A phenylalanine on one of the target's helices marked this site, offering an aromatic ring close to a pair of aspartates. The target was CMP deaminase from Bacillota, and the binder was an 82-residue minibinder that met it with two helices. Every structure and outcome here was computed, and none came from an assay.

The target sequence: MGSYYRKSWDEYFMELAFTVAERATCPRRHVGAILVKDKKLMGTGYNGSPSGVADCYEQGCLIEHYNENGETKERCIRTIHAEVNLMLFTDRVDREGATVYLTDSPCYNCAKMLANSGIKEVVYERLYEKDHEKVGILFDEANISYRQYKRE

The starting binder: SVSEEEIEWAEENLEYSQEELAEAKAQLARKKAELANGEGDPAEIKREIARLRIRVFRNRENIEILKILLKKYRAEAAAEAQ

Each set of substitutions was made in the best binder so far, which I'll call the incumbent.

## Design 1

We began with p.Ser1Met, p.Arg58Phe, p.Glu64Tyr and p.Leu69Gln. Binder Ser1 had no steady partner, Arg58 formed salt bridges with target Asp91 and Asp94, and binder Glu64 and Leu69 rested against target Arg23 and Leu16, respectively.

After these substitutions, predicted affinity was far lower, and no reliable pose emerged. Losing the arginine's charge was one plausible cause.

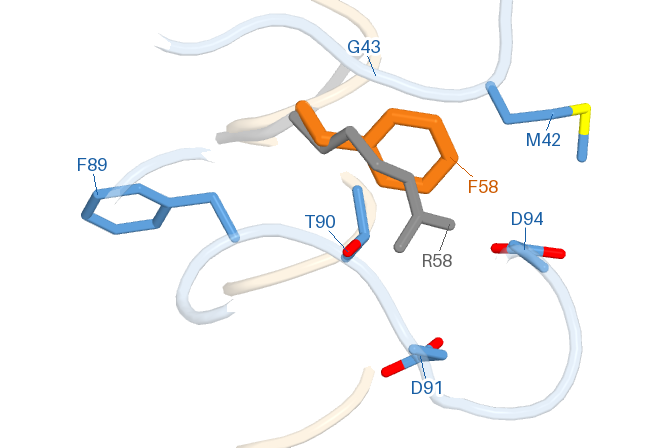
The p.Arg58Phe site near target Asp91 and Asp94, with the old side chain gray, the new one orange and target residues blue. These views use one predicted model apiece and draw its polar contacts as dashes; the text goes by what most predictions agree on, which may be fewer bonds.

## Design 2

Next came p.Val2Ala, p.Glu5Leu, p.Arg55Lys and p.Tyr73Phe. Binder Val2 had no lasting contact, Glu5 paired with target Arg6, Arg55 grazed target Asp91, and Tyr73 hydrogen-bonded to target Glu15.

The modelled grip was greatly loosened, and the binder could not be placed with confidence. Removing the carboxylate and hydroxyl behind those polar bonds may have contributed.

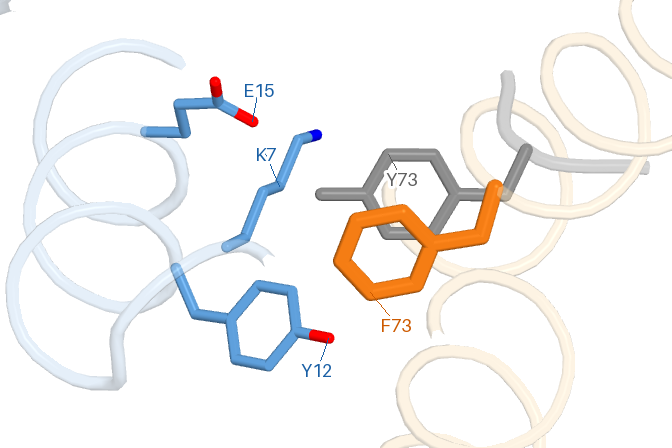
The p.Tyr73Phe site with target Lys7, Tyr12 and Glu15.

## Design 3

This design combined p.Glu6Asp and p.Asn62Leu. Binder Glu6 touched target Tyr12 and paired with target Lys7, close to the like charge of target Glu15. Binder Asn62 lay against target Leu41.

This variant's interface was predicted to bind far worse. With no trustworthy pose, contacts could not tell us why.

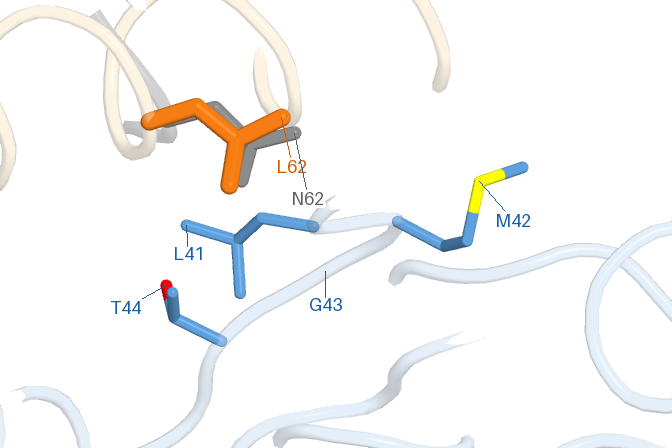
The p.Asn62Leu site along target Leu41 to Thr44.

## Design 4

Here we had p.Tyr16Phe, p.Arg58Lys, p.Ile68Val and p.Tyr73Trp. In order, the old residues met the target at Lys40, the aspartate pair, Thr19 and Glu15.

In the model, the binder appeared worse at binding. Its Lys58 kept the bridge to target Asp94 but not Asp91, and its Val68 hardly reached target Thr19. Both shorter side chains may have lacked reach.

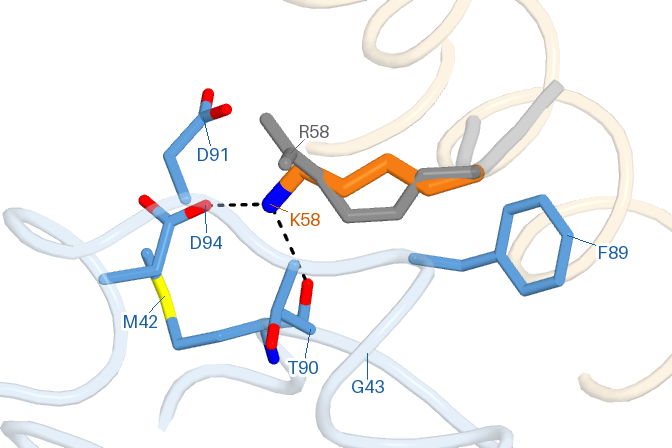
The p.Arg58Lys site with target Met42, Asp91 and Asp94.

## Design 5

The substitutions p.Glu61Tyr and p.Glu64Asp both faced target Arg23, which formed a salt bridge with binder Glu61 and leaned on binder Glu64.

The computed effect on binding was unfavorable, so the starting binder remained the incumbent. Binder Asp64 took over the bridge and Tyr61 met target Tyr46, but binder Arg58 and Ile65 lost some packing, which perhaps outweighed those gains.

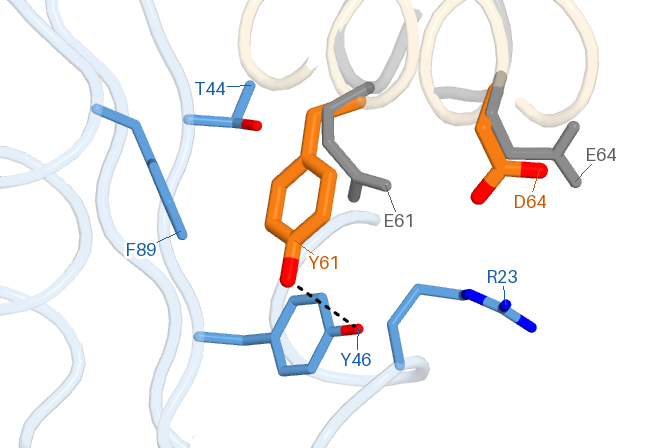
The p.Glu61Tyr and p.Glu64Asp sites with target Arg23 and Tyr46.

## Design 6

Then came p.Ser1Gly, p.Glu6Met, p.Ile65Ala and p.Tyr73Trp. Binder Ser1 was free of the target, Glu6 sat by target Lys7, Tyr12 and Glu15, and binder Tyr73 bonded to that same glutamate. Binder Ile65 pressed against target Leu16, Val20 and Arg23.

Afterwards, predicted affinity was higher, and this became the incumbent. Binder Met6 lay on target Tyr12, Trp73 lay on target Glu15, and Ala65 only brushed the target. Binder Arg58 gained a hydrogen bond to the backbone of target Phe89, our opening phenylalanine. Less charge repulsion at position 6, or less crowding at 65, could explain the gain.

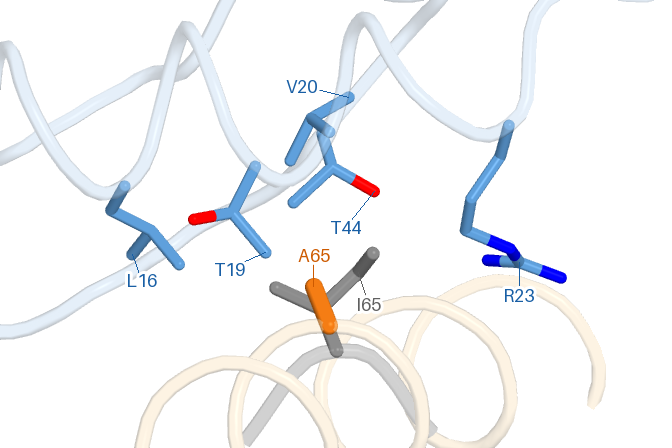
The p.Ile65Ala site facing target Leu16, Thr19, Val20 and Arg23.

## Design 7

This design carried p.Ile68Met and p.Leu69Phe. Binder Ile68 had touched target Thr19 and Arg23, while binder Leu69 touched target Leu16 and Thr19.

The predicted grip was tightened, and both substitutions were carried forward. Binder Met68 kept the same partners, Phe69 covered target Glu15 and Leu16, and binder Trp9 gained contact with target Leu16 and Leu41. The larger ring may have filled out this hydrophobic patch.

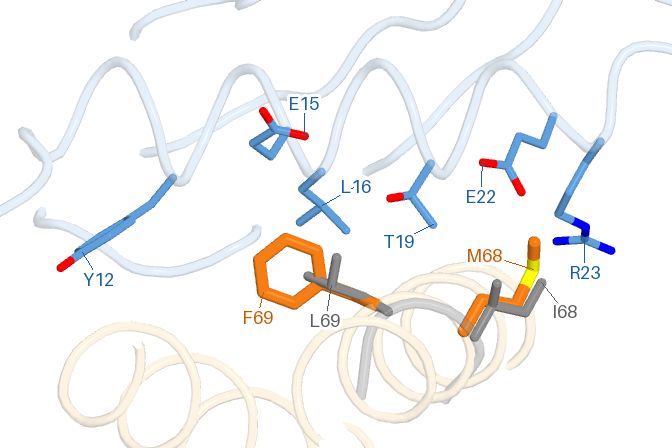
The p.Leu69Phe and p.Ile68Met sites along target Glu15, Leu16, Thr19 and Arg23.

## Design 8

Next were p.Phe57His and p.Glu76Arg. Binder Phe57 had rested on target Phe89, and binder Glu76 had no steady partner.

This variant was predicted to bind better and became the incumbent. Its His57 still met target Phe89, and its Arg76 made no lasting contact, so the contacts did not explain the gain.

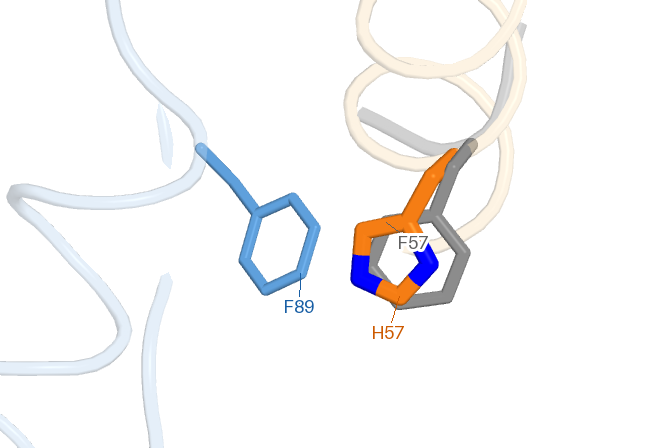
The p.Phe57His site beside target Phe89.

## Design 9

Now consider p.Glu5Phe, p.Arg58Leu, p.Met68His and p.Trp73Ser. Binder Glu5 touched target Trp9, and binder Arg58 held target Phe89, Thr90 and Asp91. Binder Met68 lay on target Thr19 and Arg23, and binder Trp73 on target Glu15.

In the model, these changes left the binder far worse at binding. Its Leu58 only skimmed the target and its Ser73 lost contact. New salt bridges from binder Arg55 to the target aspartates, and a hydrogen bond from His68 to target Glu22, apparently could not compensate.

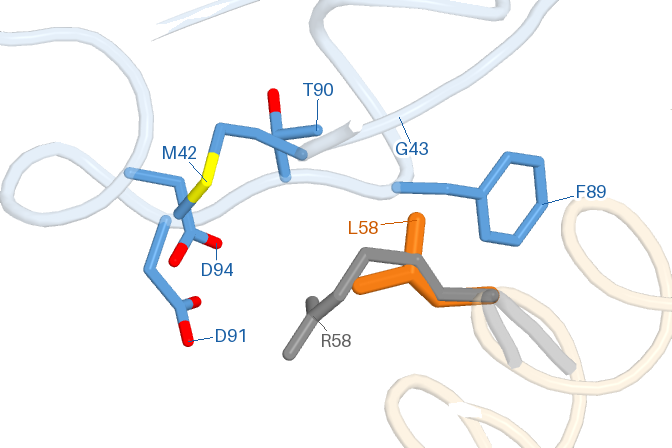
The p.Arg58Leu site with target Phe89, Thr90, Asp91 and Asp94.

## Design 10

This set was p.Ser3Glu, p.Glu5Asp, p.Met6Gly and p.Ile54Lys. Binder Ser3 and Met6 had met target Tyr12, Glu5 had met target Trp9, and Ile54 had met target Phe89.

The predicted effect on binding was about null, and the incumbent stayed. Binder Lys54 added a bridge to target Asp91. Binder Glu3 let go of target Tyr12, while binder Asp5 and the Gly6 backbone engaged it. Gains and losses may have cancelled.

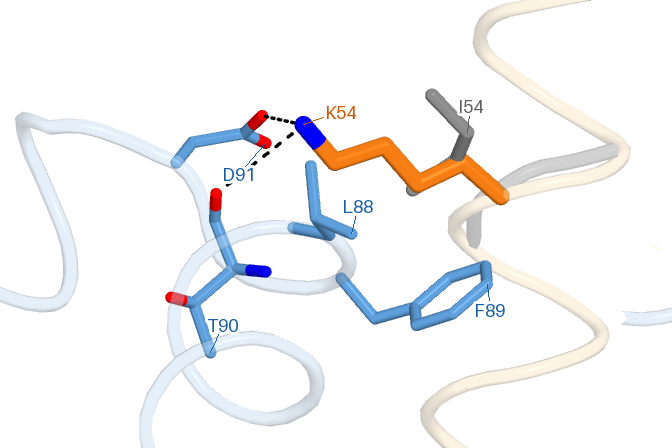
The p.Ile54Lys site with target Phe89, Thr90 and Asp91.

## Design 11

Here p.Asn62Leu came with p.Lys72Arg. Binder Asn62 had touched target Leu41, and binder Lys72 had paired with target Glu22.

After the pair, expected affinity was lower. Yet both old contacts survived, with Leu62 adding target Gly43 and Arg72 bonding to target Thr19. The contacts gave no clear reason, though a polar side chain may suit the backbone of the target strand better than leucine.

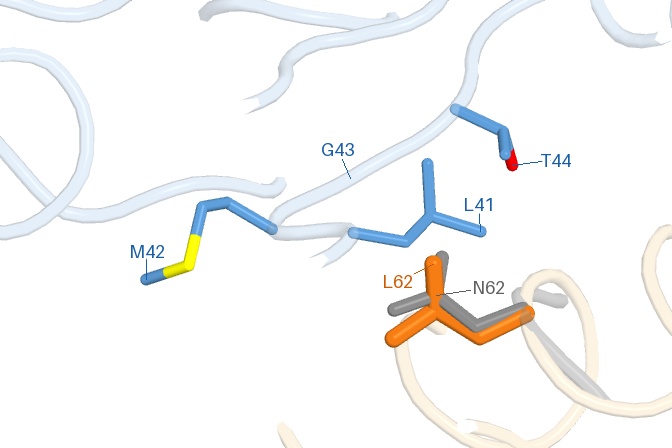
The p.Asn62Leu site beside target Leu41 and Gly43.

## Design 12

We then had p.Ser3Asn and p.Met68Phe. Binder Ser3 hydrogen-bonded to target Tyr12, and binder Met68 spanned target Thr19 and Arg23.

The modelled grip was loosened. Binder Asn3 preserved the bond, while Phe68 traded target Arg23 for Glu22. A rigid ring may have fitted this helix surface less well than flexible methionine.

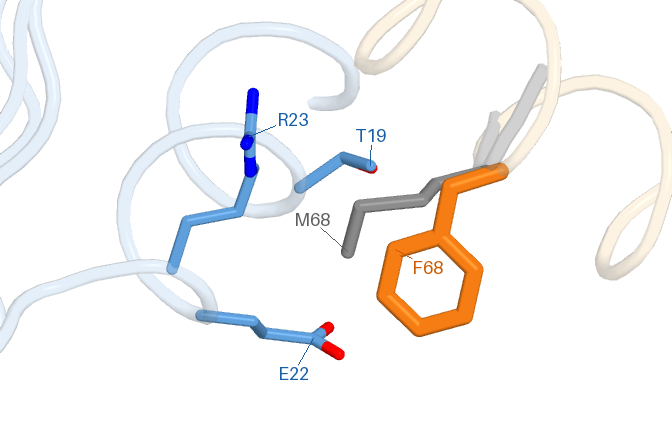
The p.Met68Phe site with target Thr19, Glu22 and Arg23.

## Design 13

This design brought p.Tyr16Phe, p.Asn62Tyr, p.Glu64Gly and p.Ala65Arg. The first three positions had touched target Lys40, Leu41 and Arg23, respectively, while binder Ala65 grazed target Val20 and its neighbors.

The variant was predicted to bind far worse, with no dependable pose. Bulky residues at 62 and 65 may have lacked room, and glycine could have weakened the binder's helix.

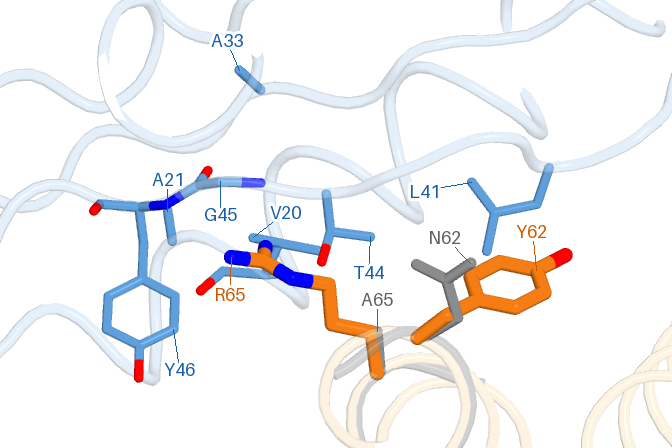
The p.Ala65Arg and p.Asn62Tyr sites, overlaid on the earlier design's pose, with target Val20, Leu41 and Thr44.

## Design 14

Next came p.Tyr16Trp, p.Ala65Ile, p.Leu66Phe and p.Phe69Leu. Binder Tyr16 and Leu66 had met target Lys40 and Leu41, respectively. Binder Ala65 sat lightly by target Val20, and binder Phe69 covered target Glu15 and Leu16.

The modelled binder appeared far worse at binding. Its Trp16 lost contact, Ile65 again pressed on the target helix, and Leu69 kept only target Leu16. Returning 65 and 69 to their starting residues plausibly undid earlier gains.

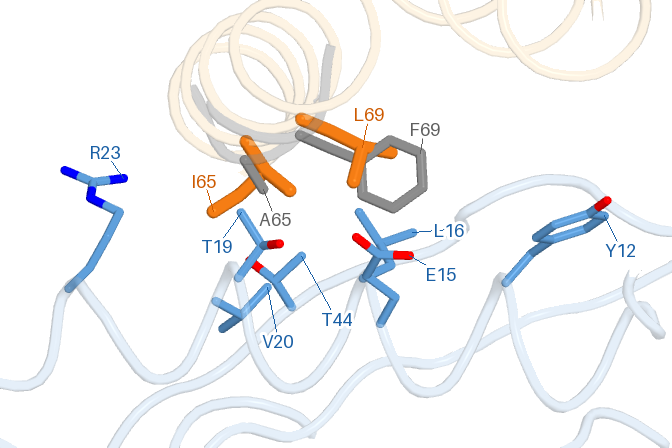
The p.Ala65Ile and p.Phe69Leu sites with target Glu15, Leu16, Val20 and Arg23.

## Design 15

This pair was p.Arg58Ile and p.Leu66Val. Binder Arg58 had bonded to target Asp91 and the Phe89 backbone, while binder Leu66 lay against target Leu41.

The computed effect on binding was unfavorable. Binder Ile58 touched target Phe89 and Thr90 without polar bonds, and binder Val66 scarcely reached target Leu41. Either loss could have mattered.

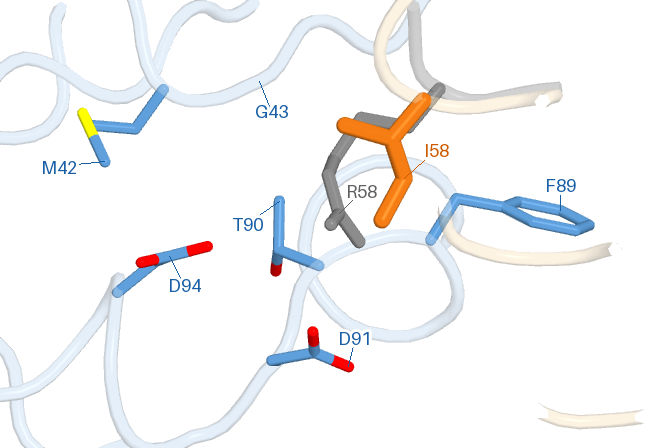
The p.Arg58Ile site with target Phe89, Thr90 and Asp91.

## Design 16

Here we had p.Tyr16Trp, p.His57Tyr, p.Leu66Phe and p.Met68Ala. In order, the old residues touched target Lys40, Phe89, Leu41, and Thr19 together with Arg23.

After these substitutions, predicted affinity was lower. The new aromatics kept or extended their contacts, but binder Ala68 barely reached target Thr19. Binder Phe66 gained target Leu16 while binder Trp9 lost it. Lost packing at 68 or 9 may have been the cost.

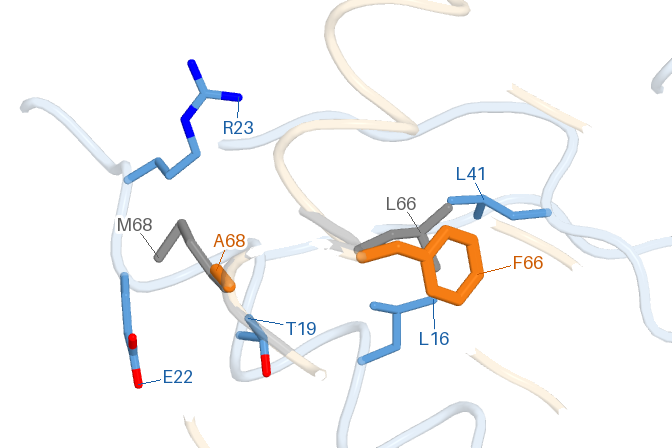
The p.Leu66Phe and p.Met68Ala sites with target Leu16, Thr19, Arg23 and Leu41.

## Design 17

This design joined p.Ile54Tyr and p.Asn62Leu, at positions that had touched target Phe89 and Leu41, respectively.

The predicted grip was loosened. Binder Tyr54 hydrogen-bonded to the backbone of target Phe89 and Thr90, while binder Arg58 lost its hold on both, suggesting competition. Binder Leu62, again touching target Leu41 and Gly43, could equally have been responsible.

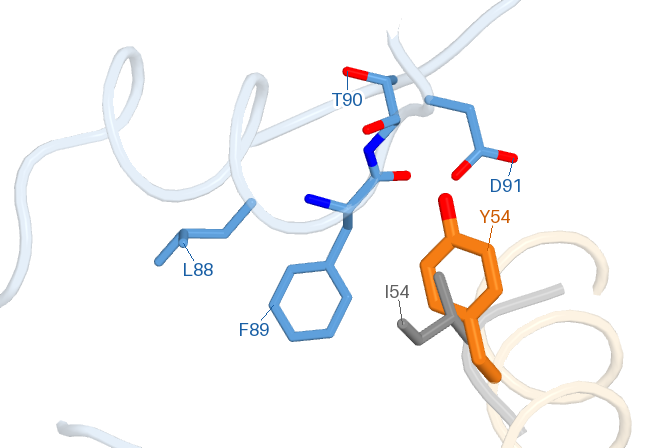
The p.Ile54Tyr site with target Phe89, Thr90 and Asp91.

## What the predictions favored

The best overall was design 8, which accumulated the substitutions of designs 6, 7 and 8. It was predicted to bind far better than the start, with a confidently modelled interface.

Its sequence: GVSEEMIEWAEENLEYSQEELAEAKAQLARKKAELANGEGDPAEIKREIARLRIRVHRNRENIEALKMFLKKWRARAAAEAQ

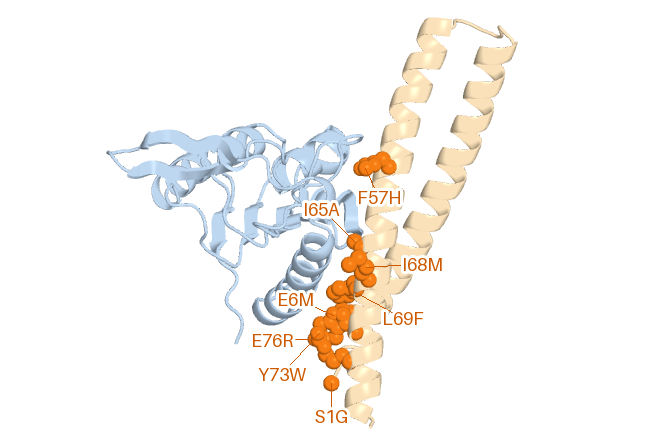
The final complex, with the target pale blue, the binder pale orange and side chains that differ from the start as orange spheres.

No substitution was tried alone, so these lessons are inferences. On the binder's first helix, Trp9 lay among target Trp9, Phe13, Leu16 and Leu41, and binder Asn13 bonded to the target strand, though neither was varied. The favored design had uncharged methionine at 6, against target Tyr12.

On the second helix, the predictions favored arginine at 58, long and charged enough to reach the target's aspartates and backbone, with Ile54 and His57 against target Phe89. They favored asparagine at 62 and leucine at 66 beside target Leu41. Along the target helix, they favored small alanine at 65, flexible methionine at 68, and aromatic rings at 69 and 73, with binder Glu61 and Lys72 pairing with target Arg23 and Glu22. They argued against replacing Arg58, putting leucine or tyrosine at 62, adding bulk at 65, or placing a short side chain or a ring at 68.